# Editing a minibinder against an FCP1 homology domain-containing protein

Target, an FCP1 homology domain-containing protein: MRGLAVILHSPRKSSIHYKKMEKVANHHKAPRRFNILLDLDNTLISSLAKHEEKPIFKPRMKQFRWENMEGAYKVFERPGLQEFLDFLFKNFNVSVWTAASKSYAVFIIDEFILKGHPERQLDYVLFSYHCKQSKRLRDTQKALNILKDEFKLLNFNMDRTYIIDDHPEVHSSQPDNCIAVKAFEFADRKSYEDRELELNVRPRLEAILERSIY

Starting binder: EDEDEEEDEEDGRLFSSDRFNAAQFRAYYLVDRFFSRLKARFRGNRRALRLIRRARRRTVRALFARFREEQARQ

Co-folded model of the target and the binder:
């Protein structure tokens, strides 16, 4: 037996505001209960600038999917990324928050996340501008609580919102809301053996899906 | 350079208020890439860059208005 619809108690002069809020509230298709924000650099991909290239990297590059960003970077996909993204987009509301520039972020998202995947839909894309706002508002780089409180993204309650990030500060500033991930660096000798997304991150996300939230 | 930061701030406000499917994101990416290449072609020409930035602002605003209309139909 389902409970009764919530009756709003609010003295108001105009019904126009209720009509707009009621339309949003009456959207009953809410297939995912939790929001995940994704970092890019060293979490999903690793970038190598042209001056960082070394001849010893050529055989290693063959073990990765990688793409050129207009000759400025070679960008390497973390092993297991696409399977991880399939799981993530099936089960969560997915957004991106990176400290990188807008143009870099947009390239990575298009090339590694959305291209070839019409079934994937991102909620929001946040980049260096939003990190500046977070620092101004909360003194930390990627404070998740500004999403609802300042940006008015009403579905981003802290009890259902997590960020996946390799940066220690992002975890230390909000440890209950951060899934800390080991940094992926292409230049590390055994980087092609990385299984962090599959063995450490995915099980933590699966545990989140088992939570009951009110 | 300061004008590019202002563009990023304006776009940032649009990104924090809108949702994107893959086609909408691809459209924004292509527009952003086009104008970035155009600015690079006219580097050092302050009059041309001023006109390019004005055209970009109108184009991006129109693009996001279209995205909002598409989302409202769903």
């Amino acid at each position: 037996m389902r409970g009764l619809a919530v009756i709003l108690h609010s003295p108001r002069k105009s019904s126009i505001h209720y009509k707009k809020m009621e339309k949003v509230a009456n959207h009953h298709k809410a297939p995912r209960r939790f929001n995940i924000l994704l970092d890019l650099d060293n979490t999903l991909i690793s970038s190598l600038a042209k001056h960082e290239e070394k001849p010893i990297f050529k055989p290693r590059m063959k073990q990765f999917r990688w793409e050129n960003m207009e000759g400025a970077y070679k960008v390497f996909e973390r092993p297991g990324l696409q399977e991880f993204l399939d799981f993530l987009f099936k089960n969560f509301n997915v957004s991106v928050w990176t400290a990188a520039s807008k143009s870099y972020a947009v390239f990575i998202i298009d090339e590694f996340i959305l291209k070839g995947h019409p079934e994937r839909q991102l909620d929001y894309v946040l980049f260096s501008y939003h990190c500046k706002q977070s620092k101004r508002l909360r003194d930390t780089q990627k404070a998740l609580n500004i999403l609802k409180d300042e940006f008015k993204l009403l579905n981003f309650n802290m009890d259902r919102t997590y960020i996946i990030d390799d940066h220690p500060e992002v975890h230390s500033s909000q440890p209950d809301n951060c899934i800390a991930v080991k940094a992926f660096e292409f230049a590390d000798r055994k980087s092609y053996e990385d299984r962090e997304l599959e063995l450490n991150v995915r099980p933590r996300l699966e545990a989140i899906l088992e939570r009951s939230i009110y | 350079e300061d004008e590019d930061e202002e563009e990023d701030e304006e776009d940032g406000r649009l990104f924090s208020s809108d949702r994107f499917n893959a086609a909408q994101f691809r459209a924004y990416y292509l527009v952003d890439r086009f104008f970035s290449r155009l600015k690079a072609r006219f580097r050092g020409n302050r009059r041309a860059l001023r006109l390019i930035r004005r055209a970009r602002r109108r184009t991006v605003r129109a693009l996001f208005a279209r995205f909002r209309e598409e989302q409202a139909r769903q």

All structures and effects on binding described here were predicted by computation, not measured in a laboratory.

## Step 1: G12→L

Binder G12, in the first helix, made a backbone hydrogen bond to target H130. Its replacement with leucine was predicted to be a large setback. The variant could not be placed reliably on the target, perhaps because this close approach left no room for a bulky side chain. The starting binder remained the working design.

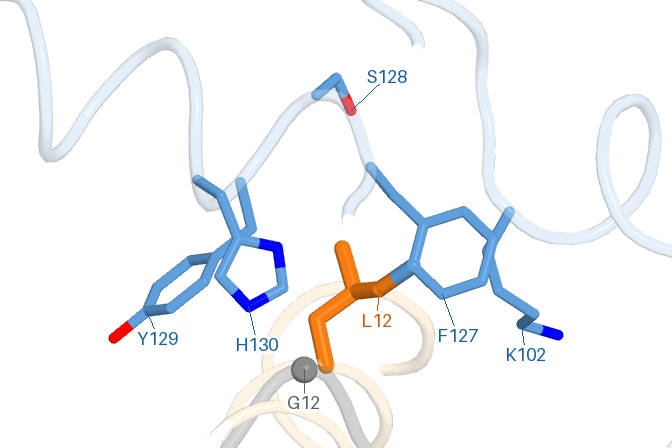
G12→L near target F127, Y129 and H130, with the old side chain gray, the new one orange and target residues blue. Here and below, any dashes link polar atoms that lie close in one sampled model; the text follows the consensus of the predictions, so the two can differ.

## Step 2: E9→W + R19→H

Binder E9 lay against target Y129, while loop residue R19 touched target D123 and hydrogen-bonded to Y124. The predicted effect of the pair was weaker binding. The binder shifted, W9 reached target K132 as well, and H19 kept its neighbors without the hydrogen bond. That loss may have mattered, although neither edit was isolated. Both were dropped.

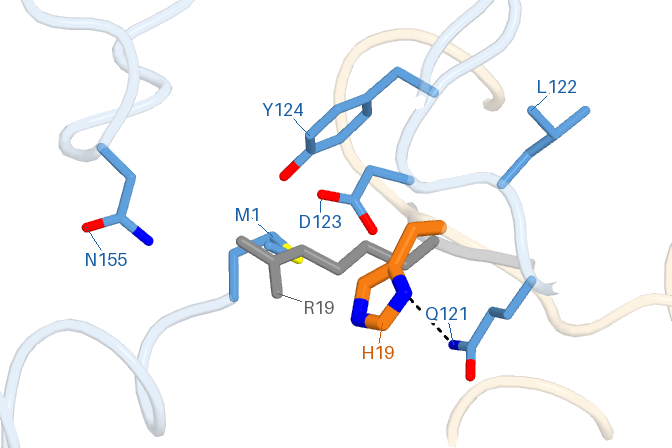
R19→H beside target D123 and Y124.

## Step 3: F15→V + A22→I

Binder F15 rested on target V125 and F127, and A22, in the second helix, on target L114. With both edits, the binder was expected to hold far more loosely. No dependable complex emerged, and the pair was set aside. Lost packing at position 15 or crowding at 22 could have been responsible.

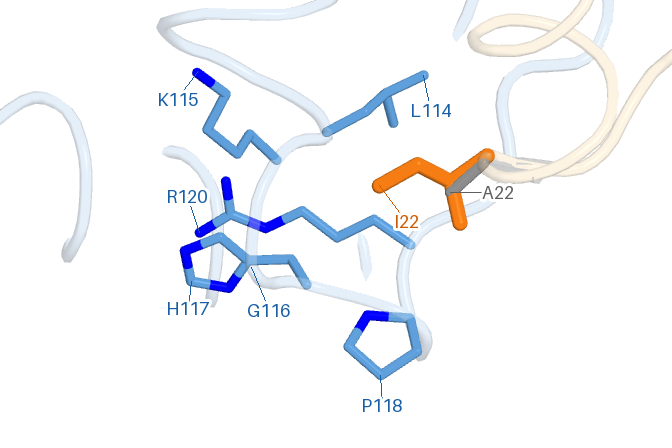
A22→I overlaid on the working design's pose, near target L114 and K115.

## Step 4: F15→W + R19→M

These edits replaced the binder's ring against target V125 and F127, and its hydrogen-bonding partner for target Y124. The variant's modelled engagement faded, so it was discarded. W15 kept both contacts, but M19 touched only target D123. As in step 2, losing arginine's hydrogen bond was a plausible cause.

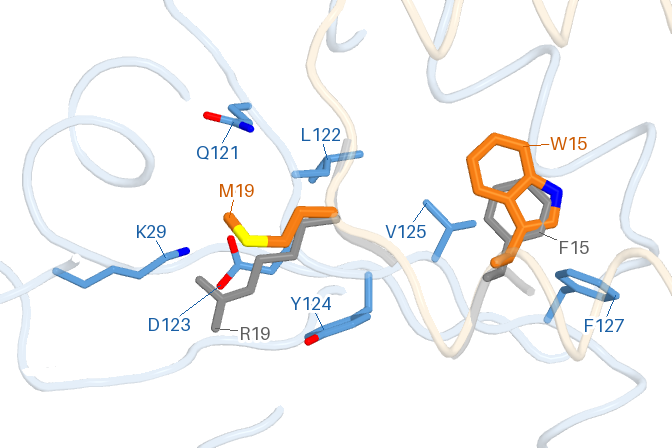
F15→W + R19→M beside target D123, Y124, V125 and F127.

## Step 5: R26→E

Binder R26, in the second helix, formed a salt bridge with target D110 but sat near the like charge of K115. Reversing its charge was a predicted setback. The binder shifted, and E26 paired with target R2 instead. Attraction to D110 apparently outweighed repulsion from K115, and arginine stayed.

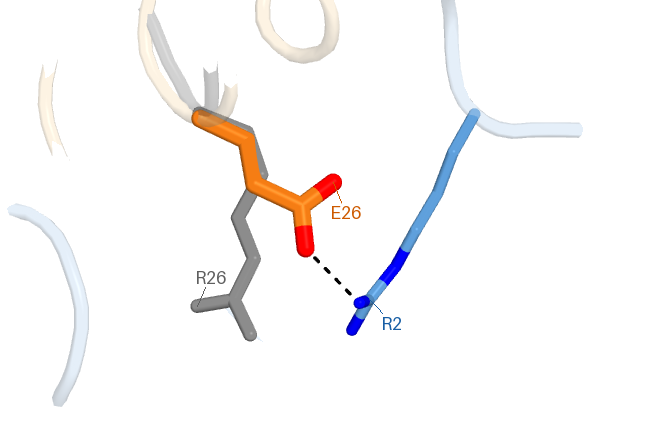
R26→E near target R2, with the earlier binder overlaid on the new pose.

## Step 6: G12→D + D18→R

Binder G12 bonded to target H130, while loop residue D18 only grazed target D123 and Y124. The computed effect was weaker binding. D12 lost that bond, met target F127 and Y129, and paired with K102, which lost its salt bridge to binder D32. R18 remained peripheral, so the rearrangement around position 12 seemed the likelier cause. Neither edit was kept.

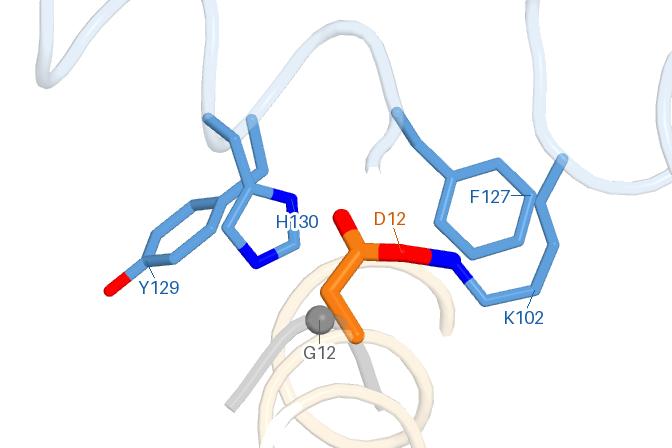
G12→D among target K102, F127, Y129 and H130.

## Step 7: G12→E + R13→E

Binder G12 bonded to target H130, and its neighbor R13 leaned on target Y129. With two glutamates there, the binder was predicted to attach far more loosely, and the pair was dropped. Its position became uncertain. Bulk at 12, or extra charge on an already acidic helix, might have explained this.

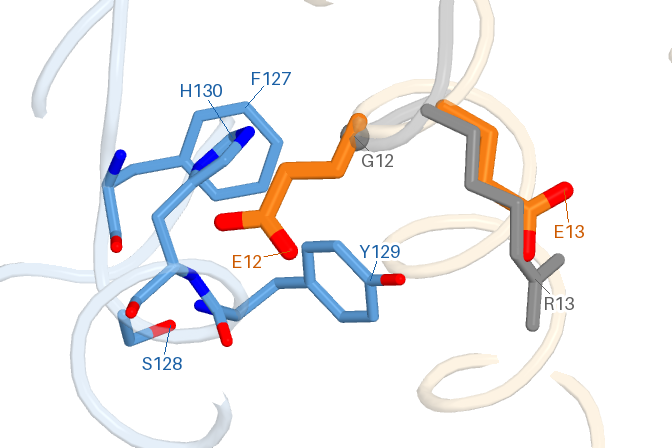
G12→E + R13→E overlaid on the working design's pose, near target Y129 and H130.

## Step 8: G12→S + D32→L

Binder G12 adjoined target H130, while D32, in the second helix, made a salt bridge to target K102 and a hydrogen bond to S103. Predicted engagement faded sharply, and neither edit survived. No trustworthy arrangement was found. Leucine could supply neither polar interaction, though serine may also have contributed.

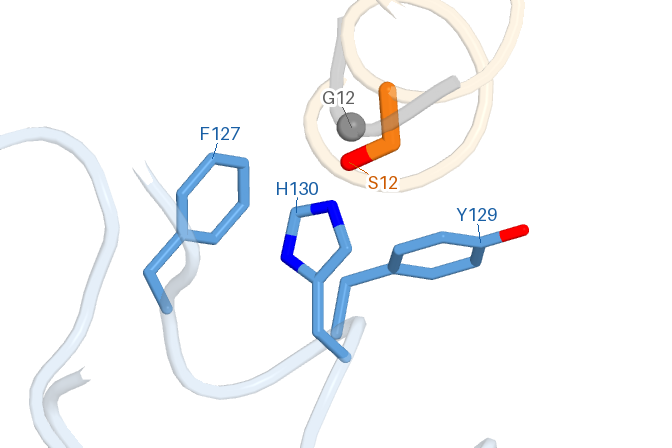
G12→S overlaid on the working design's pose, near target F127, Y129 and H130.

## Step 9: G12→E + D32→R

The same binder positions, facing target H130 and K102 respectively, now received long, charged side chains. This was computed to be a large setback and was rejected. The placement was too uncertain to read contacts, but glutamate may have crowded the site while arginine repelled K102.

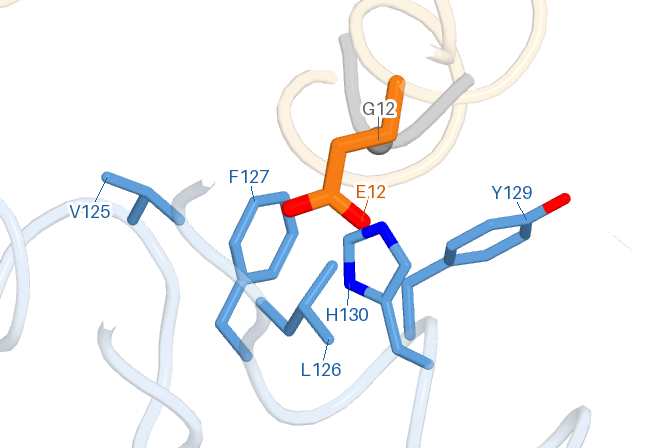
G12→E overlaid on the working design's pose, near target L126, F127 and H130.

## Step 10: R13→D + D32→Y

Binder R13 touched target Y129, and D32 held target K102 and S103. The expected effect was much weaker binding, so the working design stood. Again there was no reliable complex. All three pairs that replaced D32 fared badly, suggesting that its polar contacts mattered, although it was never edited alone.

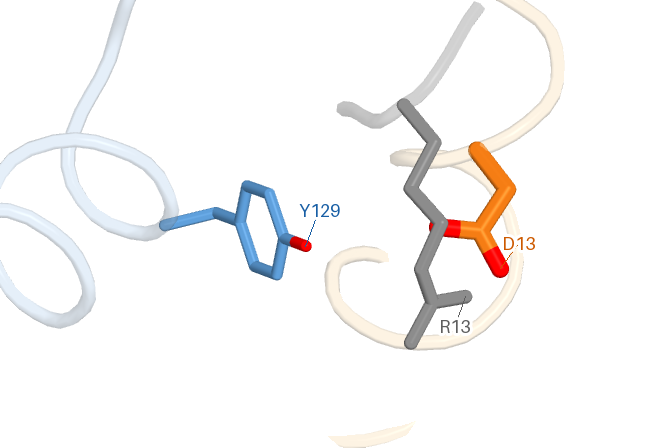
R13→D overlaid on the working design's pose, near target Y129.

## Step 11: F15→V

Binder F15, against target V125 and F127, was now shortened on its own. The variant was predicted to bind much like the working design and was not adopted. V15 merely brushed target Y124 and V125, while binder E7 gained a salt bridge to target K102. The ring thus seemed dispensable, pointing to A22→I as the main problem in step 3.

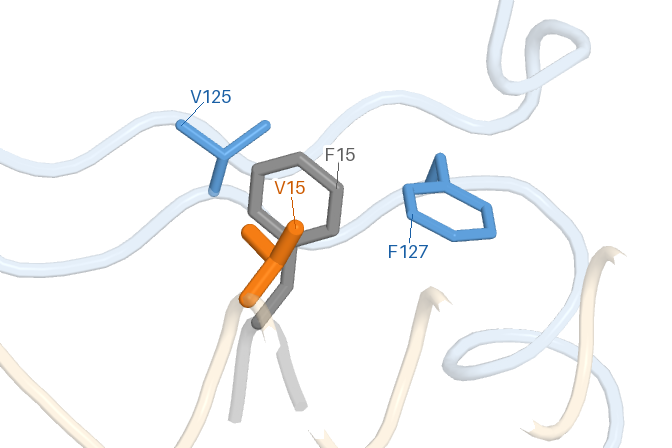
F15→V beside target V125 and F127.

## Step 12: S16→T + F25→M

Binder S16, in the first helix, touched target F151. F25, in the second, sat among target V106, I109, D110, L114 and V125. The variant's predicted engagement intensified greatly, and it became the working design.

T16 still met F151, and M25 kept all the nonpolar partners, although binder R13 and R19 stopped packing against target Y129 and Y124, respectively. Flexible methionine may have fitted this hydrophobic patch better than a rigid ring, or threonine's extra methyl group may have helped. The contacts did not settle the matter.

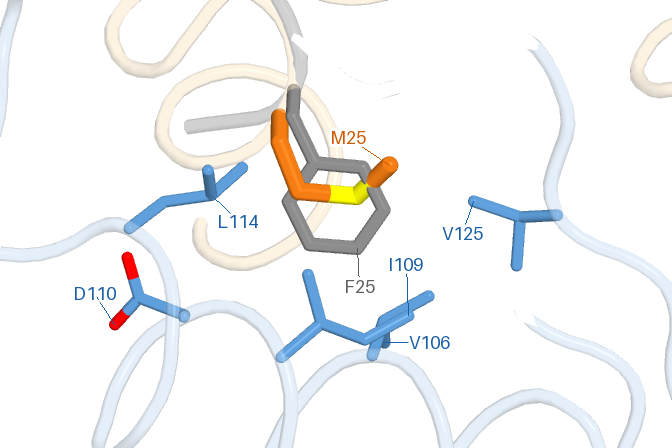
F25→M among target V106, I109, D110, L114 and V125.

## Step 13: N21→Y + A22→E

Binder loop residue N21 skimmed target L114, R120 and Q121, while A22 rested on L114. The pair was a large predicted setback and was discarded. The binder had no convincing placement. Together with step 3, this suggested that position 22 tolerated little bulk, although tyrosine's role remained unresolved.

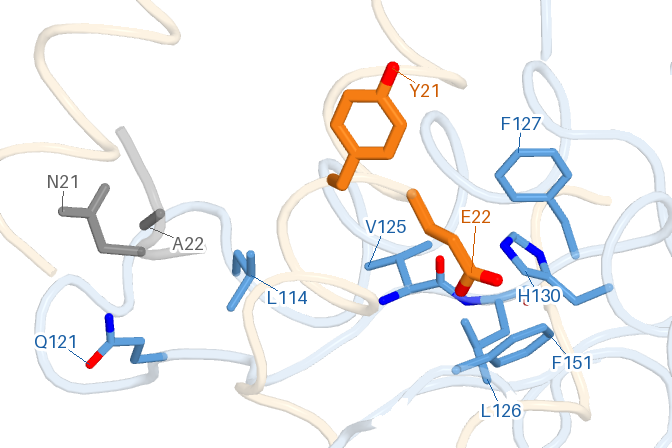
N21→Y + A22→E overlaid on the working design's pose, with target L114 and Q121.

## Step 14: T16→L

Binder T16 lay against target F151. The predicted effect of leucine was stronger binding, and the edit was carried forward. L16 retained F151 and also reached target H130. The longer nonpolar side chain probably covered these rings better, and leucine also generally suits a helix better than threonine.

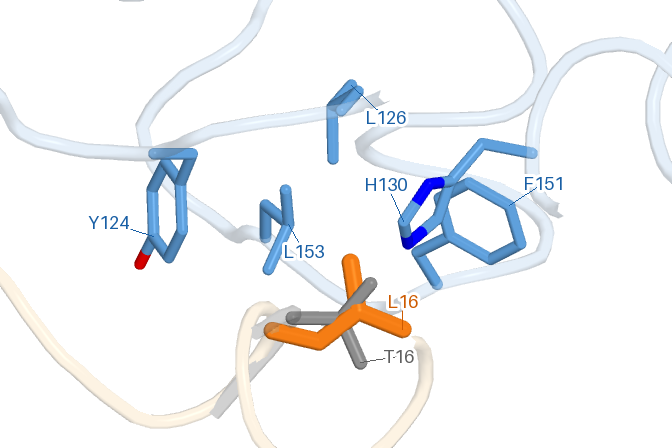
T16→L near target L126, H130, F151 and L153.

## Step 15: F15→M + D18→V

Binder F15 contacted target V125 and F127, whereas D18 scarcely reached target D123 and Y124. With both edits, the binder was expected to hold more tightly, and both joined the working design. Their own contacts were unchanged, but binder E7 paired with target K102, binder D8 met target F127, and binder Y28 left K102. The first helix may have settled more favorably, though neither edit could be credited alone.

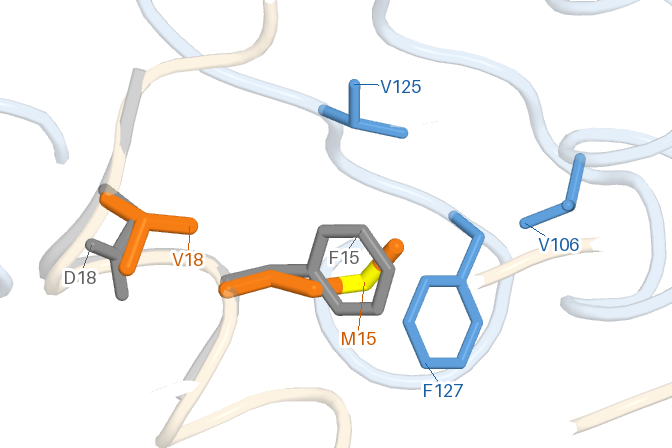
F15→M + D18→V with target V106, V125 and F127.

## Step 16: L16→F + S36→D

Binder L16 touched target H130 and F151, and S36, in the second helix, just reached target S103. Modelled engagement remained steady, so neither edit was retained. F16 added target L126 and L153, D36 hydrogen-bonded to S103, and binder R33 paired with target E70. Losing the recently gained contacts of binder E7 and D8 may have offset these additions.

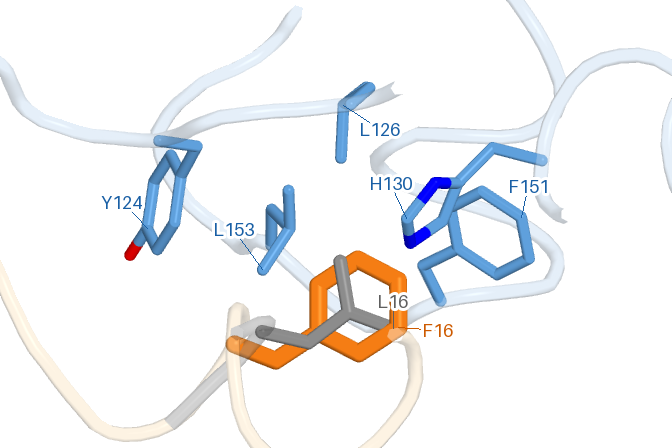
L16→F among target L126, H130, F151 and L153.

## Step 17: G12→A + R26→H

Binder G12 bonded to target H130, and R26 formed a salt bridge with target D110. The pair was predicted to be a wash, leaving the working design unchanged. A12 exchanged the backbone bond for packing against target F127 and Y129, while H26 hydrogen-bonded to D110. A methyl group at 12 and a different polar partner for D110 therefore seemed tolerable, at least together.

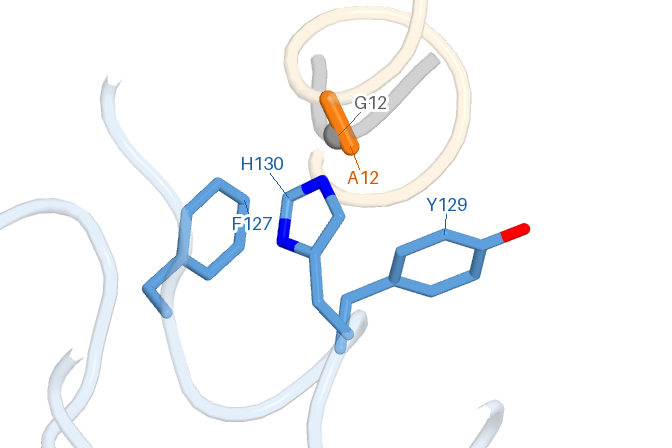
G12→A beside target F127, Y129 and H130.

## What the target wanted from a binder

The best design carried F15→M + S16→L + D18→V + F25→M and was predicted to bind far better than the start.

Final binder: EDEDEEEDEEDGRLMLSVRFNAAQMRAYYLVDRFFSRLKARFRGNRRALRLIRRARRRTVRALFARFREEQARQ

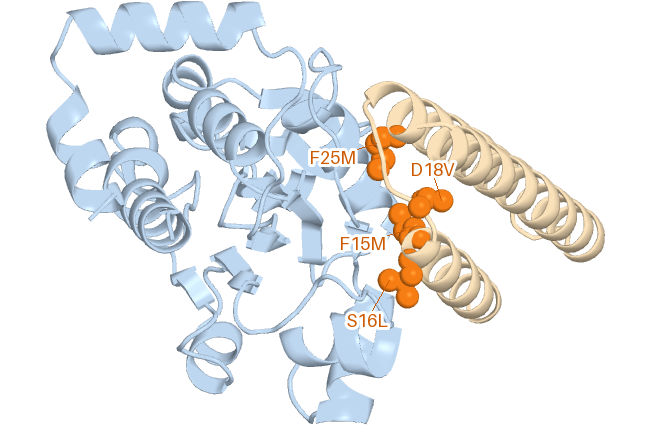
The final complex, with the target pale blue, the binder pale orange and side chains that differ from the start as orange spheres.

The predictions favored a flexible, nonpolar center: binder M25 against target V106, I109 and L114, M15 against V125 and F127, and L16 against H130 and F151. Of these, only leucine's benefit was shown by a lone edit. Aromatic rings at these positions offered no evident advantage. Binder Y28 and Y29 also covered target V106, and binder F20 made a backbone hydrogen bond with target L122, but none was varied.

Around that center, the predictions favored complementary polar groups: binder D32 for target K102 and S103, R19 beside target D123, and arginine, or perhaps histidine, at 26 for target D110. Small residues suited the close approaches, with glycine or possibly alanine at binder position 12 and alanine at 22. The patterns to avoid, inferred mostly from paired edits, were bulky or acidic side chains at 12 and 22, an acid at 26, and the loss of R19 or D32.